The binder covered a largely nonpolar surface on a bacterial cupin type-2 domain-containing protein, made up of several strands, the loops beside them and a stretch near the C-terminus.

Target sequence: MFTRYLLAAAFAALSITASADDKPAGKVTVVFDRPIPNIPGKSMKGVVVEYGPGAASPAHTHPKTAFIYATVLEGSFRIKIKDKPEKIYNVGENFVEEPGSVHEVSANASDTQPARLLAVFVLDSDEKVLVTPIGK

Starting minibinder sequence: QIFSKKEIDEALNLVEKLGKEKDSEGLIQVARFFEKPAYAGSKGAHRVFIKALLYLSELAKTDDKVLETYYEFVPI

In the starting design, binder helices 3 and 4 lay along the target's C-terminal stretch, from Lys128 to Gly135. The binder's tail reached target Val49, Tyr51, Ser57 and Pro58, while helices 1 and 2 touched the target's N-terminal segment. All structures and binding effects described here were computed, and none was tested by experiment. Each variant was compared with the baseline, the best design up to that point.

## Variant E35D

Given E35D in helix 2, the binder was predicted to bind better. Glu35 had only grazed target Lys23, and the shorter aspartate made no lasting contact. Elsewhere, binder Phe49, Val74 and Ile76 gained packing against target Pro58, His60 and Val28, respectively, while binder Tyr39 lost its hydrogen bond to the target's Ala56 backbone. Any benefit was probably indirect. Asp35 was carried forward.

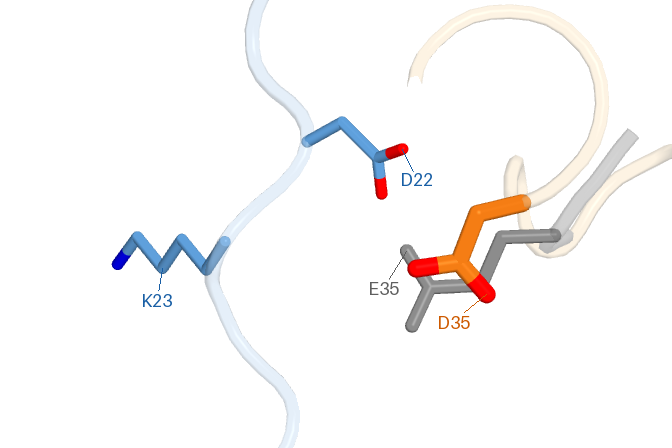
E35D near target Asp22 and Lys23, with the old side chain gray, the new one orange and target residues blue. Here and below, any dashes link polar atoms that lie close in one sampled model; the description keeps to bonds found in a majority of the models.

## Variant L53P

Predicted binding by the L53P variant trailed that of the baseline. Leu53, in helix 3, had rested against target Pro133, which proline hardly reached, and the packing on target Pro58 and His60 gained with E35D disappeared. Proline shortened the side chain and may also have distorted the helix. Leucine was retained.

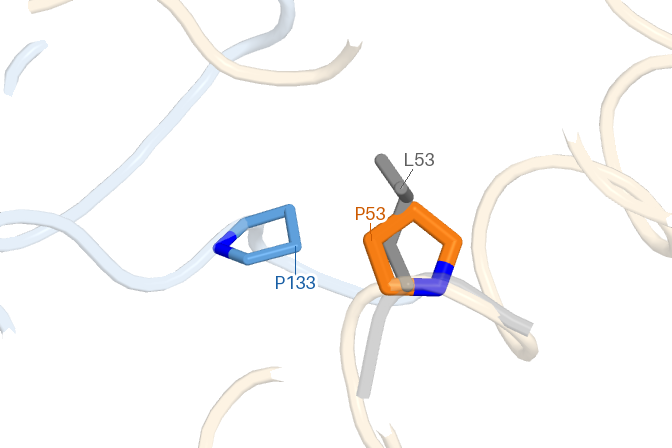
L53P beside target Pro133.

## Variant I76F

Modeled binding improved with I76F, at the binder's C-terminus. Isoleucine had packed among target Val28, Val49, Phe121, Leu130 and Val131; phenylalanine kept these neighbors and also reached Val47 and His62. The residue's backbone hydrogen bonding moved from target Tyr51 to Ser57, His60 and Ser106, while binder Pro75 lost its bond to Ser57. The larger ring apparently filled this hydrophobic pocket more completely, and Phe76 joined the baseline.

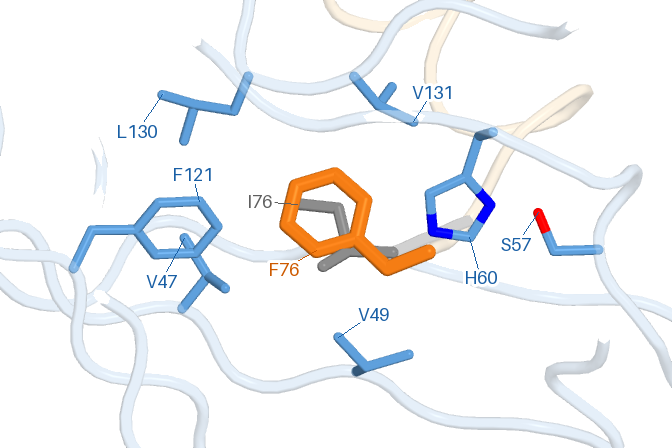
I76F among target Val47, Val49, Ser57, His60, Phe121, Leu130 and Val131.

## Variant P75I

As for P75I, in the tail, computed binding became far worse. Like proline, isoleucine packed on target Gly26, Tyr51 and Ser57, and it added contact with Val28 and a backbone hydrogen bond to Ser57. However, its binder neighbors Val74 and Phe76 both lost hold of target His60, with Phe76 gaining a bond to Tyr51. The rigid proline ring, which was kept, probably helped set the tail's shape.

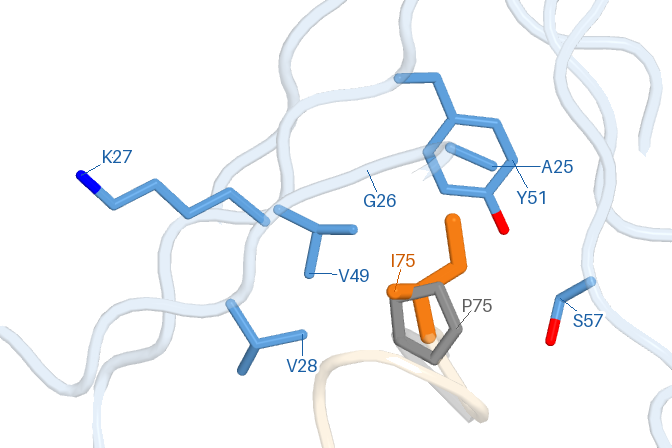
P75I near target Gly26, Val28, Tyr51 and Ser57.

## Variant Y71T

With Y71T in helix 4, the target was predicted to be engaged far worse than by the baseline. Tyr71 had packed against target Val28, Leu130 and Val131 and hydrogen-bonded to the Leu130 backbone. The variant could not be placed reliably on the target, plausibly because threonine was too short for either role. It was discarded.

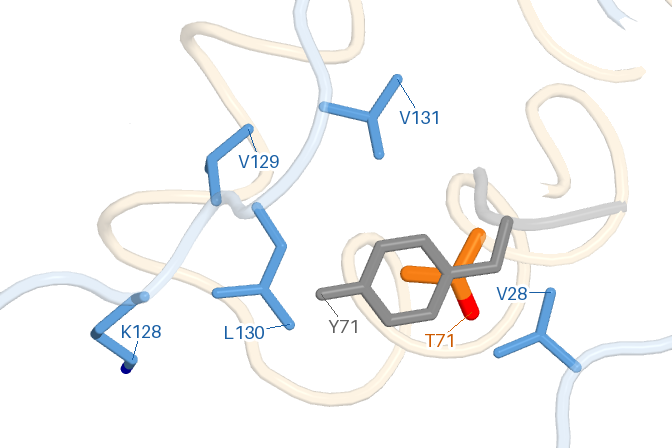
Y71T with target Val28, Leu130 and Val131.

## Variant R32K

A binder carrying R32K was expected to bind about as well as the baseline. Neither arginine nor lysine at this helix 2 position touched the target consistently, and the replacement preserved the positive charge. Arg32 stayed.

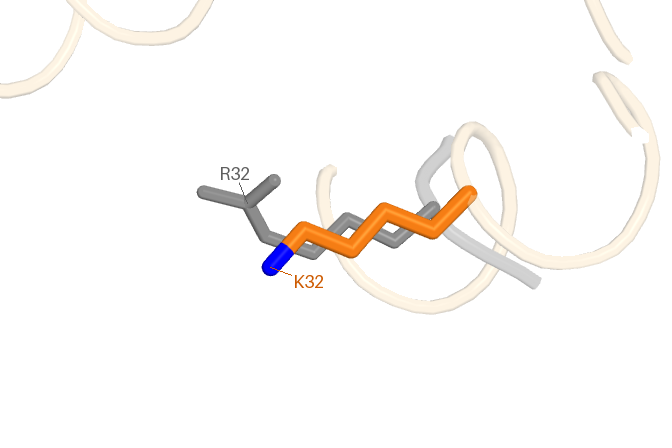
R32K, with no target residue close enough to be drawn.

## Variant P37Y

The P37Y variant fell short of the baseline in predicted binding. Pro37, in the loop after helix 2, had lain against target Asp21, Asp22 and Lys23, whereas tyrosine found no stable partner. Binder Tyr39 picked up packing on target Lys23 and Pro24 and a hydrogen bond to the Gly54 backbone, but binder Val74 left target His60. The loop seemed to fit better with compact, rigid proline, which remained.

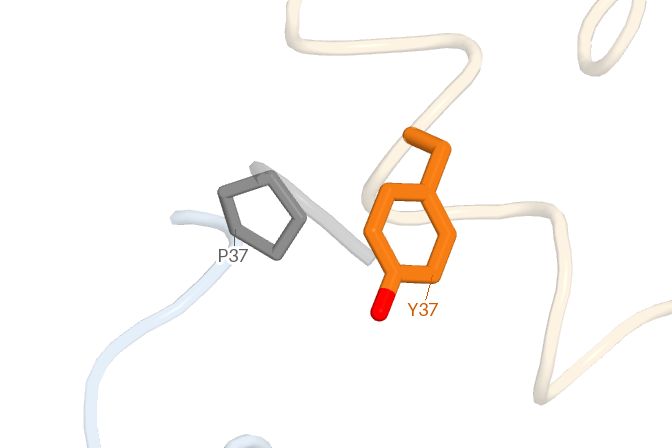
P37Y, with the old binder laid onto the new pose and no target residue near enough to be drawn.

## Variant Y71F

Predicted binding worsened sharply with Y71F, and no trustworthy bound arrangement emerged. Phenylalanine retained the ring that had packed on target Val28, Leu130 and Val131, lacking only the hydroxyl. This suggested that the hydrogen bond to the Leu130 backbone was central to positioning the binder. Tyr71 was kept.

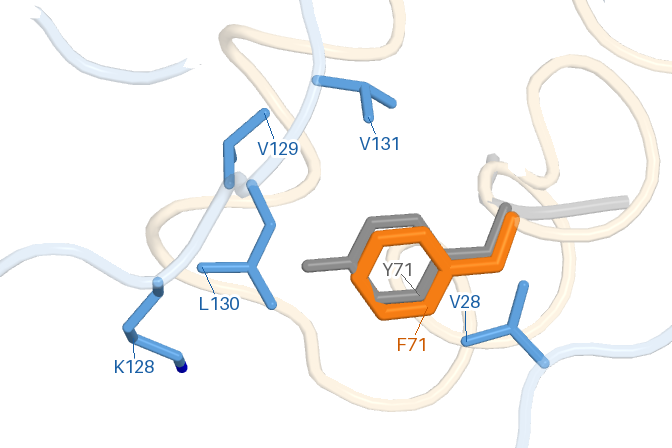
Y71F with target Val28, Leu130 and Val131.

## Variant S57R

In the case of S57R, in binder helix 3, modeled binding got better. Serine had merely brushed target Val129. Arginine packed on Val129 and Thr132 and hydrogen-bonded to Thr132 and to the backbone of Val129 and Val131. Its length and guanidinium donors likely suited the exposed carbonyls of this stretch. Binder Ile50 also gained target Ile134, while binder Leu67 lost target Lys128. Arg57 entered the baseline.

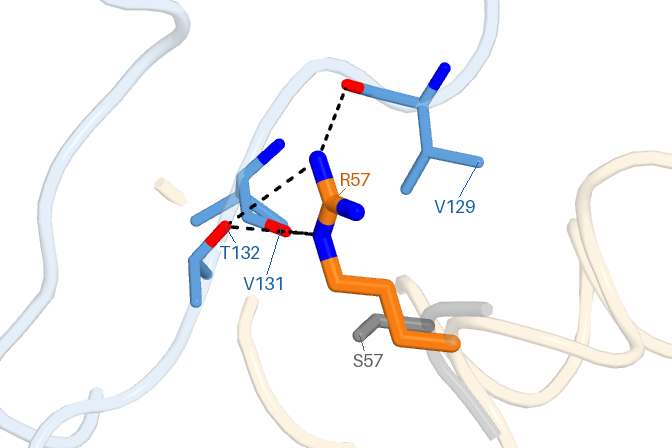
S57R beside target Val129, Val131 and Thr132.

## Variant E72T

With E72T in place, predicted binding was about equal to the baseline's. Both glutamate and threonine at this helix 4 position only skimmed target Gly26, so the negative charge appeared to contribute little. The replacement was not adopted.

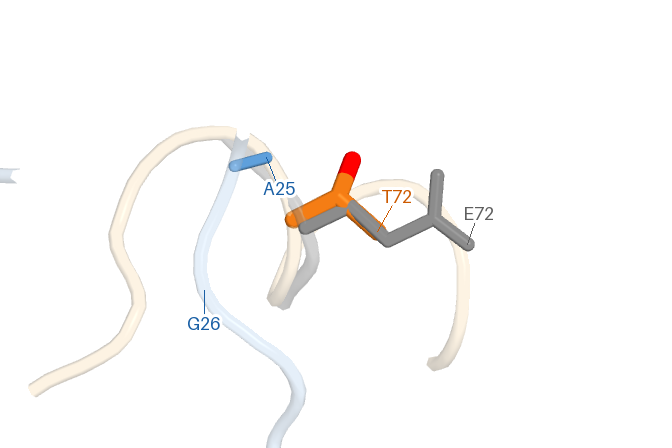
E72T near target Ala25 and Gly26.

## Variant L53Y

Given L53Y, the binder was expected to bind far worse. Tyrosine still packed on target Pro133, as leucine had, but other helix 3 residues lost contacts: Phe49 with target Pro58, Ile50 with Ile134, and Arg57 with the Val129 backbone. The bulky ring may have pushed the helix out of place. Together with L53P, this pointed to a need for a medium-sized side chain compatible with a helix, and Leu53 stayed.

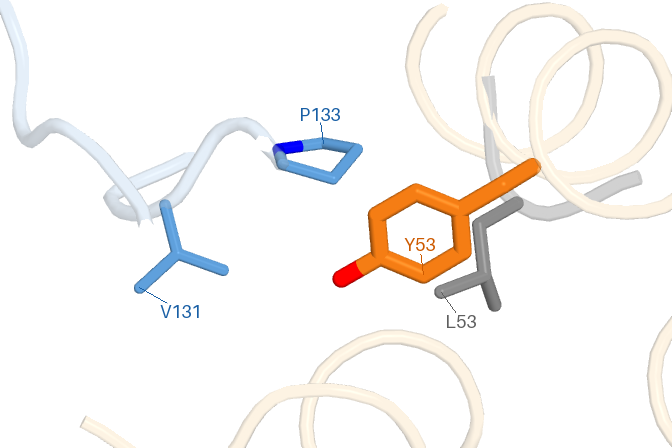
L53Y beside target Val131 and Pro133.

## Variant F76H

Computed binding by the F76H variant lagged behind the baseline. Histidine kept most of the pocket contacts but lost target Val47 and the backbone hydrogen bond to His60, although binder Pro75 regained its bond to target Ser57. A smaller, more polar ring presumably matched the hydrophobic pocket less well. Phe76 was retained.

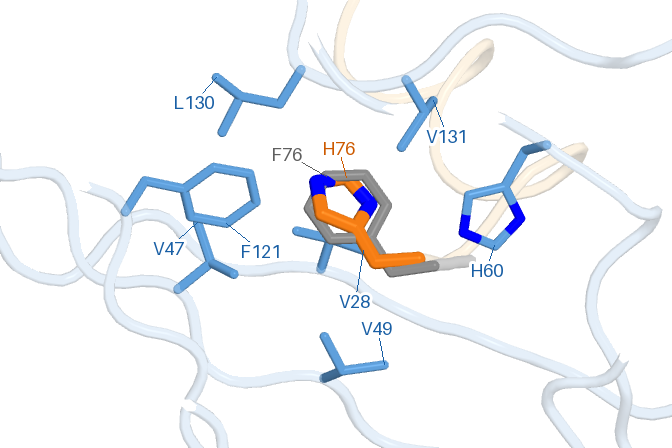
F76H among target Val28, Val47, Val49, His60, Phe121, Leu130 and Val131.

## Variant Y71M

Modeled binding fell steeply with Y71M. Of tyrosine's partners, methionine kept only target Val28, and the binder shifted. Binder Ile50 lost target Pro133 and Ile134, and Arg57 lost its bond to the target's Val129 backbone; new contacts with target Thr3 and Leu7 did not compensate. Like threonine and phenylalanine, methionine seemed unable to supply both the packing and the hydrogen bond, so Tyr71 remained.

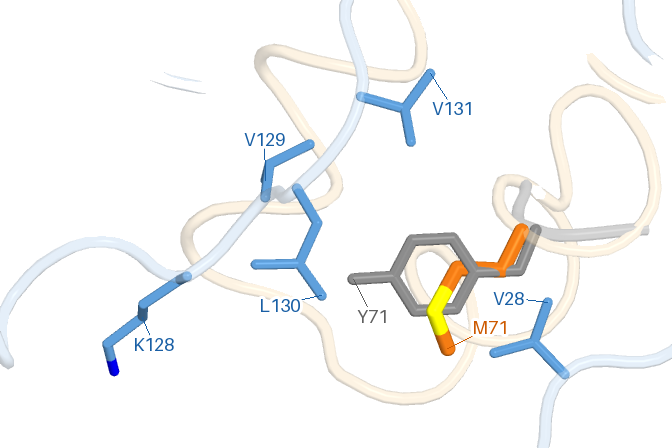
Y71M with target Val28, Leu130 and Val131.

## Variant E7A

As for E7A, in helix 1, predicted binding stayed about where it was. Glutamate had made no persistent contact, whereas alanine packed on target Leu14. Binder Phe3 and Leu18 also gained contacts with the target's N-terminal segment, while binder Ile50 lost target Ile134. The extra packing brought no evident net benefit, and Glu7 was kept.

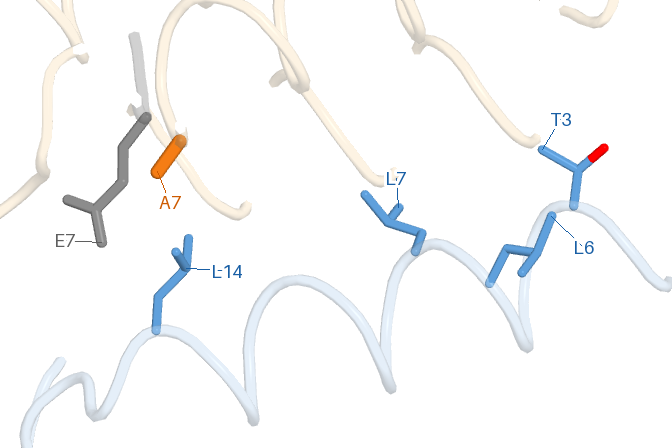
E7A near target Thr3, Leu6, Leu7 and Leu14.

## Variant L14I

With L14I in binder helix 1, the target was engaged about as well as before in the prediction. Leucine had packed on target Phe11, and isoleucine packed on Leu7 instead. One hydrophobic contact apparently substituted for another, and the baseline was unchanged.

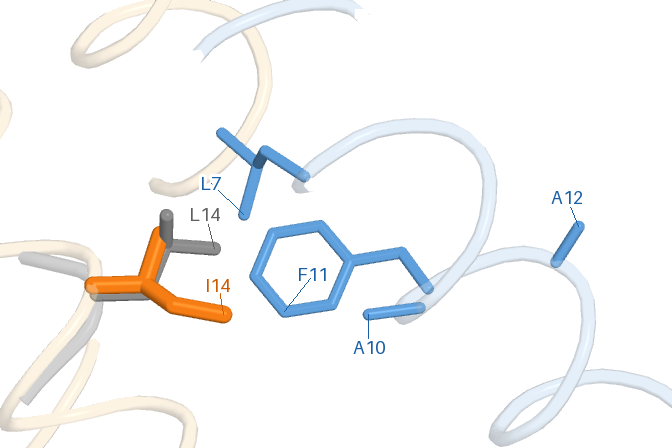
L14I near target Leu7, Ala10 and Phe11.

## Variant P75M

A binder carrying P75M was predicted to bind worse. Methionine kept proline's packing on target Gly26, Tyr51 and Ser57, adding Val28 and a backbone hydrogen bond to Ser57, while binder Ile50 lost target Ile134. As with P75I, added local contacts did not help, again suggesting that proline's backbone constraint mattered more. Pro75 stayed.

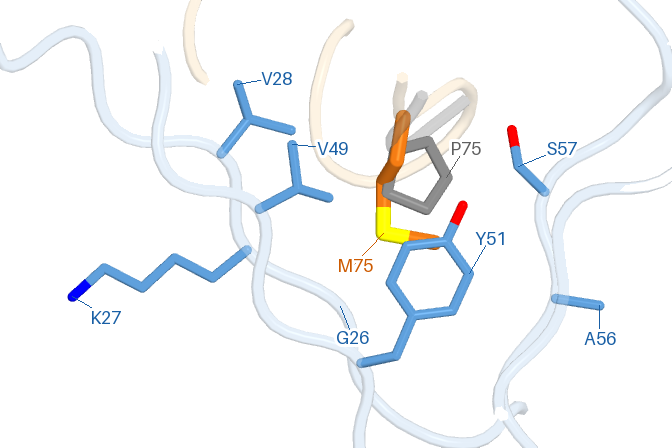
P75M near target Gly26, Val28, Tyr51 and Ser57.

## The resulting design

The best design combined E35D, I76F and S57R and was predicted to bind far better than the starting one. In its model, binder Asp35 formed a salt bridge with target Lys23, a contact not seen when that replacement was first made.

Final sequence: QIFSKKEIDEALNLVEKLGKEKDSEGLIQVARFFDKPAYAGSKGAHRVFIKALLYLRELAKTDDKVLETYYEFVPF

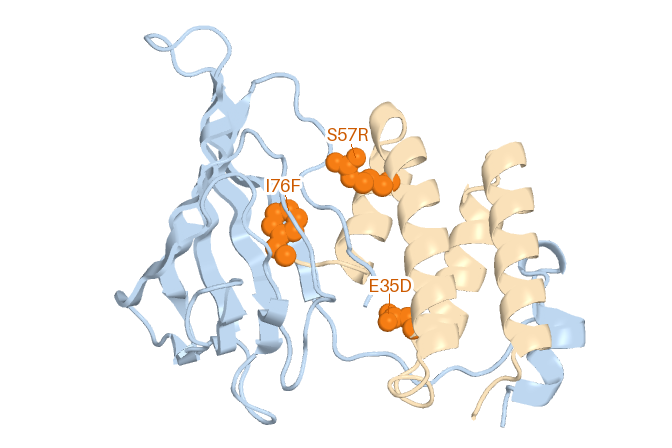
The final complex, with the target pale blue, the binder pale orange and the side chains that differ from the start as orange spheres.

The predictions favored an interface carried by binder helices 3 and 4 and the tail. Along the target's C-terminal stretch, they called for side chains that both packed and hydrogen-bonded to the backbone: Tyr71 at target Leu130 and Arg57 at Val129 and Val131. Binder Tyr70 played a similar role at Val131, and Asp64 paired with target Lys128, though neither was varied. Position 53 was best served by a medium-sized aliphatic residue against target Pro133, and position 76 by a large nonpolar ring in the pocket lined by target Val28, Val47, Val49 and Phe121. Proline was preferred at binder positions 37 and 75, and aspartate over glutamate at 35.

The replacements tried at binder positions 7, 14, 32 and 72 made little predicted difference. The models argued against removing the hydroxyl or ring of Tyr71, placing proline or a bulky aromatic at 53, putting a smaller polar ring at 76, and giving up the loop prolines for larger side chains.